# A minibinder against a Chloroflexota VOC domain-containing protein

A glutamate on a strand, in the company of aromatic and aliphatic side chains, was the most distinctive residue of this site on a VOC domain-containing protein from Chloroflexota. An 88-residue minibinder faced the site mainly through its third helix. All structures were computer models, and all effects on binding were predicted from them rather than measured.

Target: MMRFKHYTIAVHDLGSAVQNYKNLFGMDALNEPQHNDIGNFDSVSMGYEGKTVLQLIQSSSEDTPVARLMRDRVNEFNPHGEGVYLLAFEADDPEELAHNIESHGGRITRIPGSTNFFVHPTSSNFGFMEIFPTPK

Starting binder: SRRKRRLRRIKRRLLEILREEEKKFPNATPDEIMRIAGESYFEAVKEVSPGISDEDAANETRSFLLKVYFHSLDFDSLEELIEFVESQ

Folding the sequences together gives this model.
């Protein structure tokens, strides 16, 4: 069985987005901004009572995967290309799910040293998904 | 900075591993290329930081795989992956 965990939103201005979600939805910022040196972005987890509902991320430069995705999304109604970047799900048995996906011709990318894996976007109708184990 | 130097050491080691993998797998499929990318990065991290936990190395590898994945959904050769890594 699989269930929704949280999603990640790429935003133009992290500080403004954090304040916006606090004001509109009463969410808490669950951490100080965290920098990812590998992907070159900053992130804040948002949610209630210590439980993450979503993550807001902002690229640290113009030359990152996040920045490229945002540029590709720019249009009249979305001038900064903001939007959902990643969907996270929990699975009770990630290995069983991985085998079922592959047995039906689906594609995955396993993360070495982890039980987590990504589902290739062409296998999930371009809903980019990461699968986590259900917490014990 | 020390973090920047560490990332350069990881990149250097990663490229060494990928060049050896290219010799072994000249016809790797896109899925095999992504598997090799992840395994090679994980190995490079653990070699550069031998005291690192599997969890922390996996988290760094996850970040690298996202970077690779959003650059190209499919690489047609390990040479293409190597060129991407070199440009970073």
């Amino acid at each position: 069985m699989m269930r929704f965990k949280h999603y990640t939103i790429a935003v133009h201005d992290l500080g403004s987005a954090v304040q916006n979600y606090k004001n509109l939805f009463g969410m808490d910022a669950l951490n100080e901004p965290q920098h990812n040196d590998i992907g070159n972005f900053d992130s804040v987890s948002m949610g209630y009572e210590g439980k993450t509902v979503l993550q807001l991320i902002q690229s640290s430069s113009e030359d990152t995967p996040v920045a490229r995705l945002m540029r590709d999304r720019v249009n009249e109604f979305n001038p900064h290309g903001e939007g959902v970047y990643l969907l996270a799900f929990e699975a009770d048995d990630p290995e069983e799910l991985a085998h079922n996906i592959e047995s039906h011709g689906g594609r995955i990318t396993r993360i070495p040293g982890s039980t987590n894996f990504f589902v290739h976007p062409t296998s999930s109708n371009f809903g980019f998904m990461e699968i986590f184990p259900t917490p014990k | 900075s020390r973090r920047k130097r560490r990332l350069r050491r990881i990149k250097r080691r990663l490229l060494e591993i990928l060049r050896e993998e290219e010799k072994k797998f000249p016809n790797a499929t896109p899925d095999e290329i992504m598997r090799i990318a992840g395994e090679s990065y994980f190995e490079a991290v653990k070699e550069v930081s031998p005291g690192i936990s599997d969890e922390d190395a996996a988290n760094e590898t996850r970040s690298f795989l996202l970077k690779v994945y959003f650059h190209s959904l499919d690489f047609d050769s390990l040479e293409e992956l190597i060129e991407f890594v070199e440009s970073q």

Each design was made from the template, meaning the best binder up to that point.

## L73W

The binder's Leu73, in the loop after helix 3, touched target Pro121 and Phe126 and made a backbone hydrogen bond to His120. Changing it to tryptophan tightened the predicted grip. Trp73 kept those contacts and also reached target Phe128, suggesting that the larger ring covered more of this nonpolar patch. L73W was carried forward.

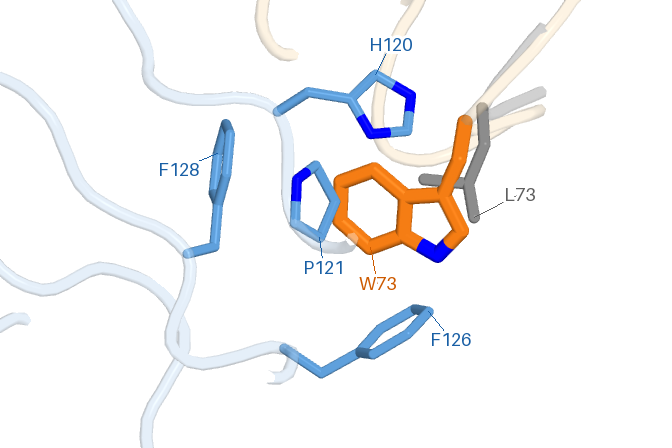
L73W is shown with the old side chain gray, the new one orange, and target His120, Pro121, Phe126 and Phe128 blue. Each close-up shows one of several predicted models, with close polar atoms joined by dashes; some don't hold up in repeat predictions, and the text doesn't count them.

## Y69V+D74L

Binder Tyr69, in helix 3, hydrogen-bonded to target Thr109 and lay against Phe118, His120 and Phe128. The binder's loop residue Asp74 formed a salt bridge with target Arg107 and a hydrogen bond with His120. The Y69V+D74L variant was predicted to be a far worse binder than the template.

Val69 reached only Phe128, Leu74 made no lasting contact, and binder Trp73 lost its backbone hydrogen bond. Either the short valine or the missing carboxylate could have been responsible.

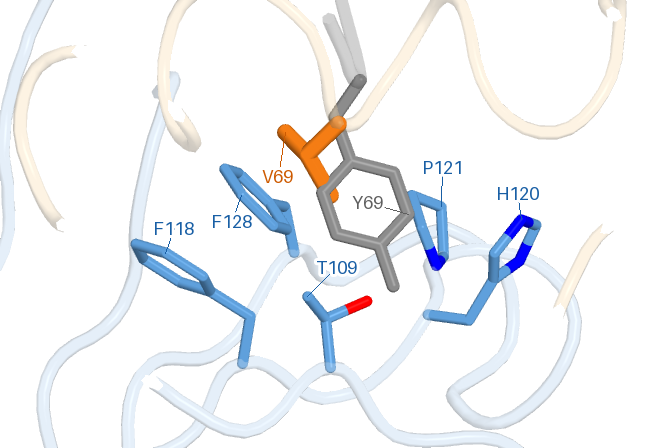
Y69V is shown with target Thr109, Phe118, His120 and Phe128.

## R62M

Arg62 in binder helix 3 rested on target Ile111 and Phe118 and formed a salt bridge with Glu130. In the model, R62M was a large setback for binding. Methionine touched the same residues without the salt bridge, and binder Leu65 lost target Thr109 and Ile111. Nonpolar bulk apparently could not replace a positive charge beside this glutamate.

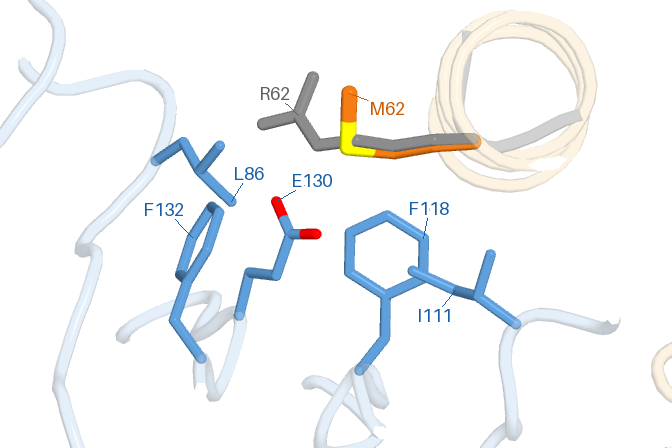
R62M is shown with target Ile111, Phe118 and Glu130.

## Y69L+F70L

Binder Tyr69 spanned target Thr109, Phe118, His120 and Phe128, while its neighbor Phe70 met Pro65, Tyr85, Phe128 and the target's own Leu69. The Y69L+F70L variant was expected to bind more strongly than the template.

Binder Leu69 kept Thr109, Phe118 and Phe128 but gave up His120 and the hydrogen bond to Thr109. Leu70 kept Tyr85 and Phe128 and added a backbone hydrogen bond to target Arg68, while binder Leu66 gained target Leu86. The smaller side chains may have let the helix settle better, although neither could be credited alone. Both joined L73W in the template.

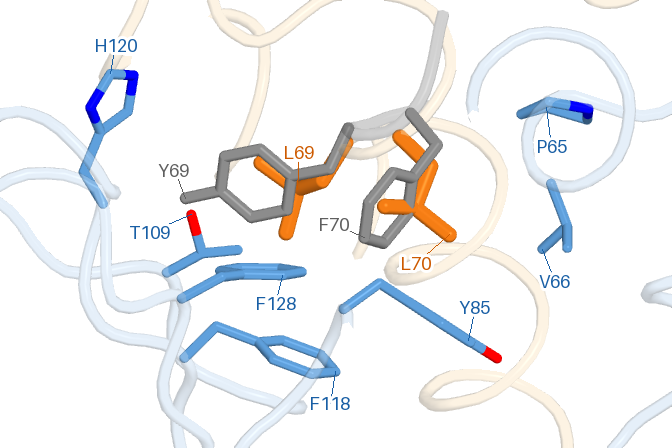
Y69L+F70L is shown with target Tyr85, Thr109, Phe118 and Phe128.

## S63D

Ser63 in binder helix 3 hydrogen-bonded to target Asn36 and touched Ile38. In silico, S63D left affinity about the same. Aspartate made the same contacts, so its charge seemed to add little, and serine stayed.

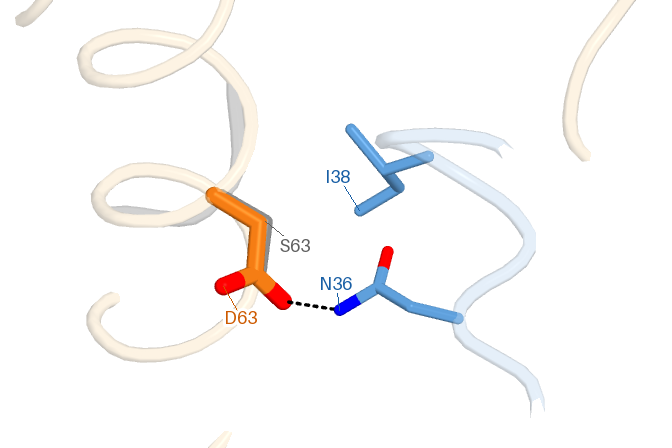
S63D is shown with target Asn36 and Ile38.

## L70I+W73R

Binder Leu70 sat against target Tyr85 and Phe128, and Trp73 against Pro121 and Phe128. The L70I+W73R change sharply decreased computed affinity.

Ile70 kept its aromatic partners but lost the backbone bond to target Arg68, and Arg73 found no stable partner. Farther away, binder Arg3 and Leu7 lost target Asp37, and Ser63 lost its bond to Asn36. Replacing a ring with a charge on a nonpolar patch was a plausible cause, but the β-branched isoleucine may also have disturbed the helix.

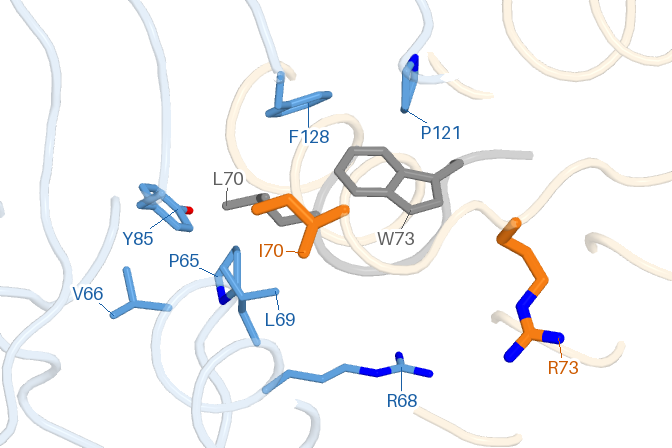
L70I+W73R is shown with target Arg68, Tyr85, Pro121 and Phe128.

## K67Q

Lys67 in binder helix 3 touched target Ile38 and Pro65 and hydrogen-bonded to the Ile38 backbone. With glutamine there, the modelled grip stayed much as it was. Gln67 touched target Gly39 instead, while binder His71 and Phe84 picked up Pro65, perhaps offsetting the losses. The template kept lysine.

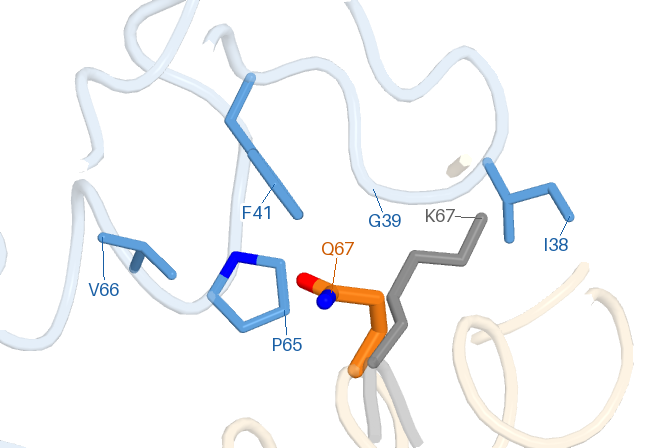
K67Q is shown with target Ile38, Gly39 and Pro65.

## A58S

Ala58 in binder helix 3 lay against target Gly113. The A58S variant was predicted to be about as good a binder as the template and was not retained. Serine added hydrogen bonds to target Ser114 and the Pro112 backbone, which may only have repaid the cost of taking those groups out of water.

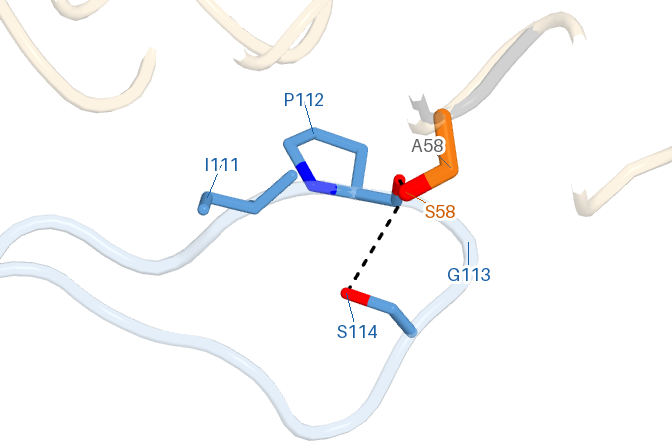
A58S is shown with target Pro112, Gly113 and Ser114.

## W73L

Binder Trp73 covered target Pro121 and Phe128. Restoring the original leucine was a setback for predicted binding. Leu73 kept the backbone hydrogen bond and touched target His120, Pro121 and Phe126, but missed Phe128. This supported the idea that tryptophan's reach mattered, now also with leucines at binder positions 69 and 70.

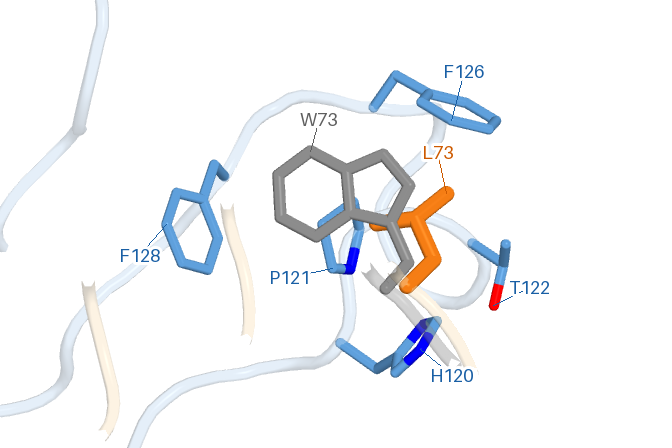
W73L is shown with target His120, Pro121, Phe126 and Phe128.

## A58S+S63D

Binder Ala58 touched target Gly113, while Ser63 engaged Asn36 and Ile38. With both substituted, binding was expected to be on par with the template. Each new residue repeated the contacts it had made alone, and binder Arg62 lost its packing against target Glu130 but kept the salt bridge. The pairing revealed no hidden benefit and was dropped.

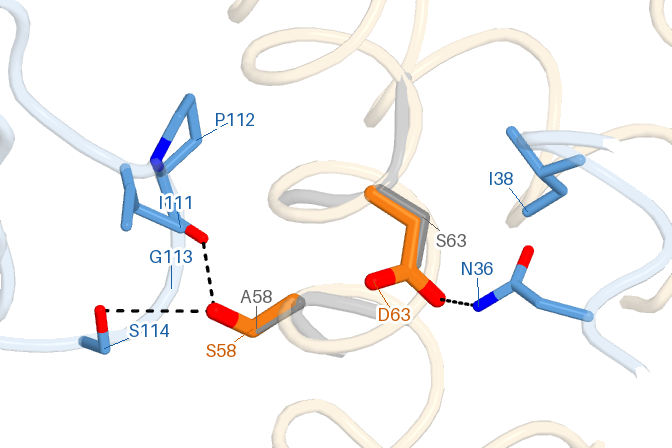
A58S+S63D is shown with target Asn36, Ile38, Pro112 and Ser114.

## E39I+L66I

Glu39 in binder helix 2 only grazed target Pro112, whereas Leu66 in helix 3 nestled among Leu86, Phe118 and Phe128. In silico, E39I+L66I lowered affinity.

Ile39 remained marginal. Ile66 kept Phe118 and gained target Tyr85 but lost Leu86 and Phe128, and binder Trp73 also lost Phe128. Altered branching at position 66 was the likelier cause, though it was not tested alone.

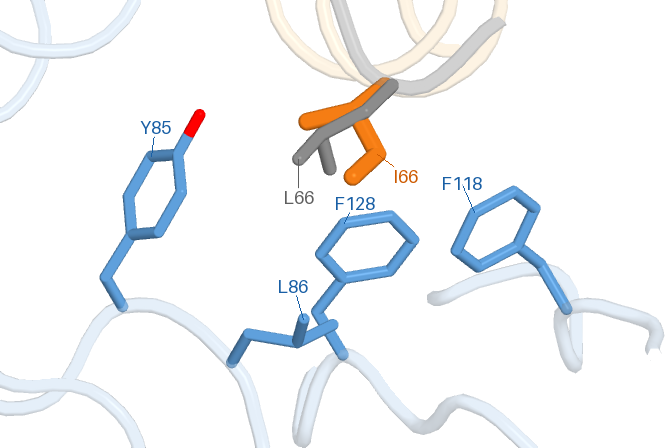
L66I is shown with target Tyr85, Leu86, Phe118 and Phe128.

## E60L

Glu60 in binder helix 3 leaned on target Ile38. The E60L change did not appreciably alter computed affinity and was not kept. Leucine preserved the contact and binder Leu7 also reached Ile38, so extra nonpolar surface here seemed to be worth little.

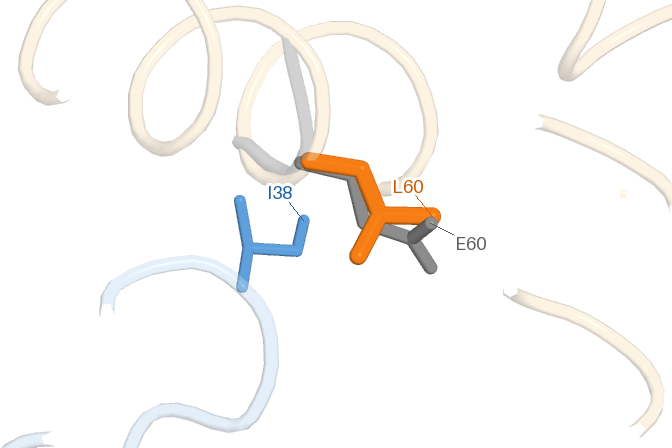
E60L is shown with target Ile38.

## F42L+D74E

Phe42 in binder helix 2 covered target Pro112 and Gly113, and binder Asp74 linked Arg107 and His120. Substituting both loosened the predicted grip. Leu42 lost Gly113, while Glu74 kept the salt bridge but lost the hydrogen bond to His120. Reduced coverage of the target loop, an overlong acidic side chain, or both could explain the result.

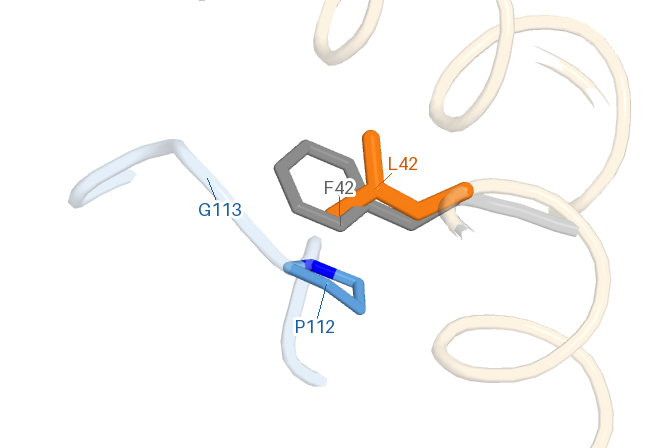
F42L is shown with target Pro112 and Gly113.

## L70H

Binder Leu70 contacted target Tyr85 and Phe128 and made a backbone hydrogen bond to Arg68. The L70H variant was modelled as a worse binder than the template. Histidine kept the aromatic contacts but lost that bond, and its polar ring probably suited these surroundings less well.

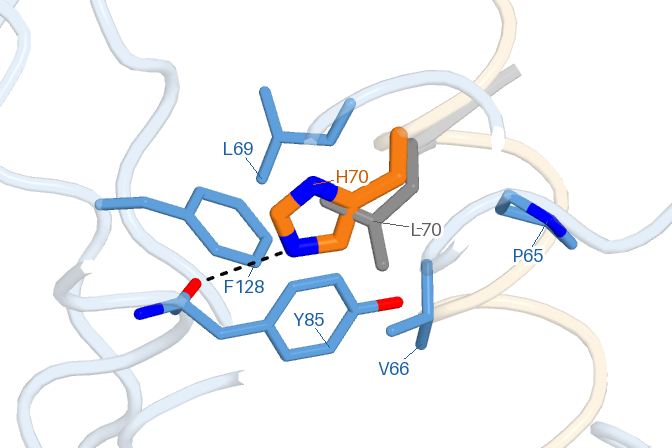
L70H is shown with target Pro65, Tyr85 and Phe128.

## D54N

Asp54, early in binder helix 3, only brushed target Gly113. D54N was a neutral change for predicted binding and was not adopted. Asparagine was just as peripheral, suggesting that the charge mattered little.

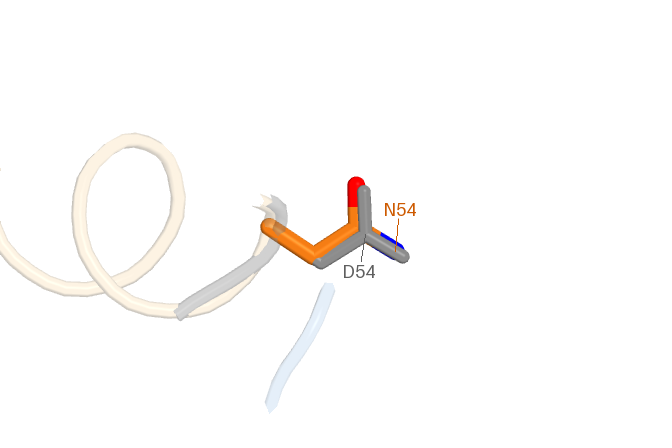
D54N is shown with no target residue close enough to be drawn.

## E55D

Glu55 in binder helix 3 had no persistent contact with the target. The E55D variant was expected to bind about as well as the template, which stayed unchanged. Aspartate skimmed target Gly113, presumably too lightly to matter.

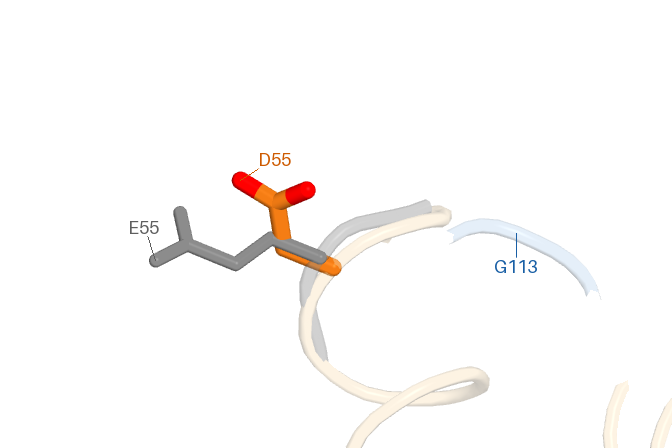
E55D is shown with target Gly113.

## H71E

His71, late in binder helix 3, made a backbone hydrogen bond to target Arg68. In silico, H71E had little effect on affinity, and histidine stayed. Glutamate formed a salt bridge with Arg68 instead, while binder Lys67 lost its packing against target Ile38. The gain and losses may have cancelled.

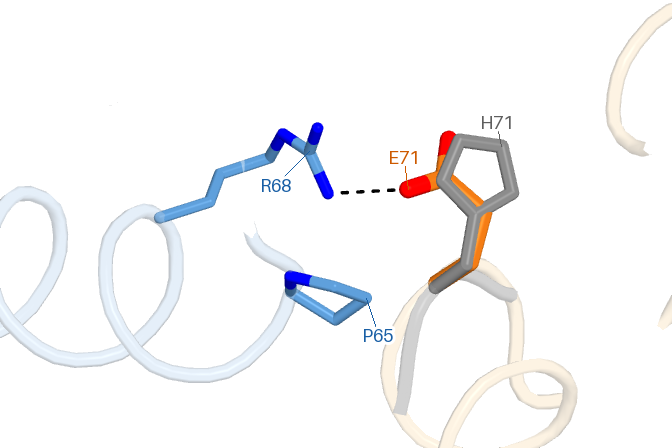
H71E is shown with target Pro65 and Arg68.

## The resulting binder and what the target favored

The best design overall carried Y69L+F70L+L73W. It was predicted to bind better than the starting binder, and its interface was modelled with confidence.

Final binder: SRRKRRLRRIKRRLLEILREEEKKFPNATPDEIMRIAGESYFEAVKEVSPGISDEDAANETRSFLLKVLLHSWDFDSLEELIEFVESQ

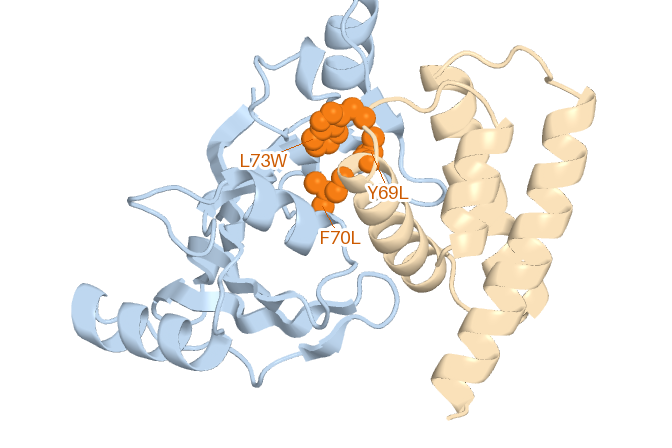
The whole complex is shown with the target pale blue, the binder pale orange and the Y69L+F70L+L73W side chains as orange spheres.

The predictions favored a nonpolar face on helix 3 over target Tyr85, Leu86, Phe118 and Phe128. Leucine served well at binder positions 66, 69 and 70, and tryptophan at 73 extended that face to Pro121. Beside it, binder Arg62 supplied the positive partner that target Glu130 appeared to need. Binder Asp74, facing Arg107 and His120, and Phe42, over Pro112 and Gly113, also seemed worth keeping, although neither was substituted alone.

Binder positions 54, 55, 58, 60, 63, 67 and 71 tolerated the substitutions tried, but even new hydrogen bonds or a salt bridge brought no predicted gain. The models argued against methionine at 62, histidine at 70 and leucine at 73. Less certainly, because the evidence came from paired substitutions, they also disfavored arginine at 73 and β-branched side chains at 66, 69 and 70.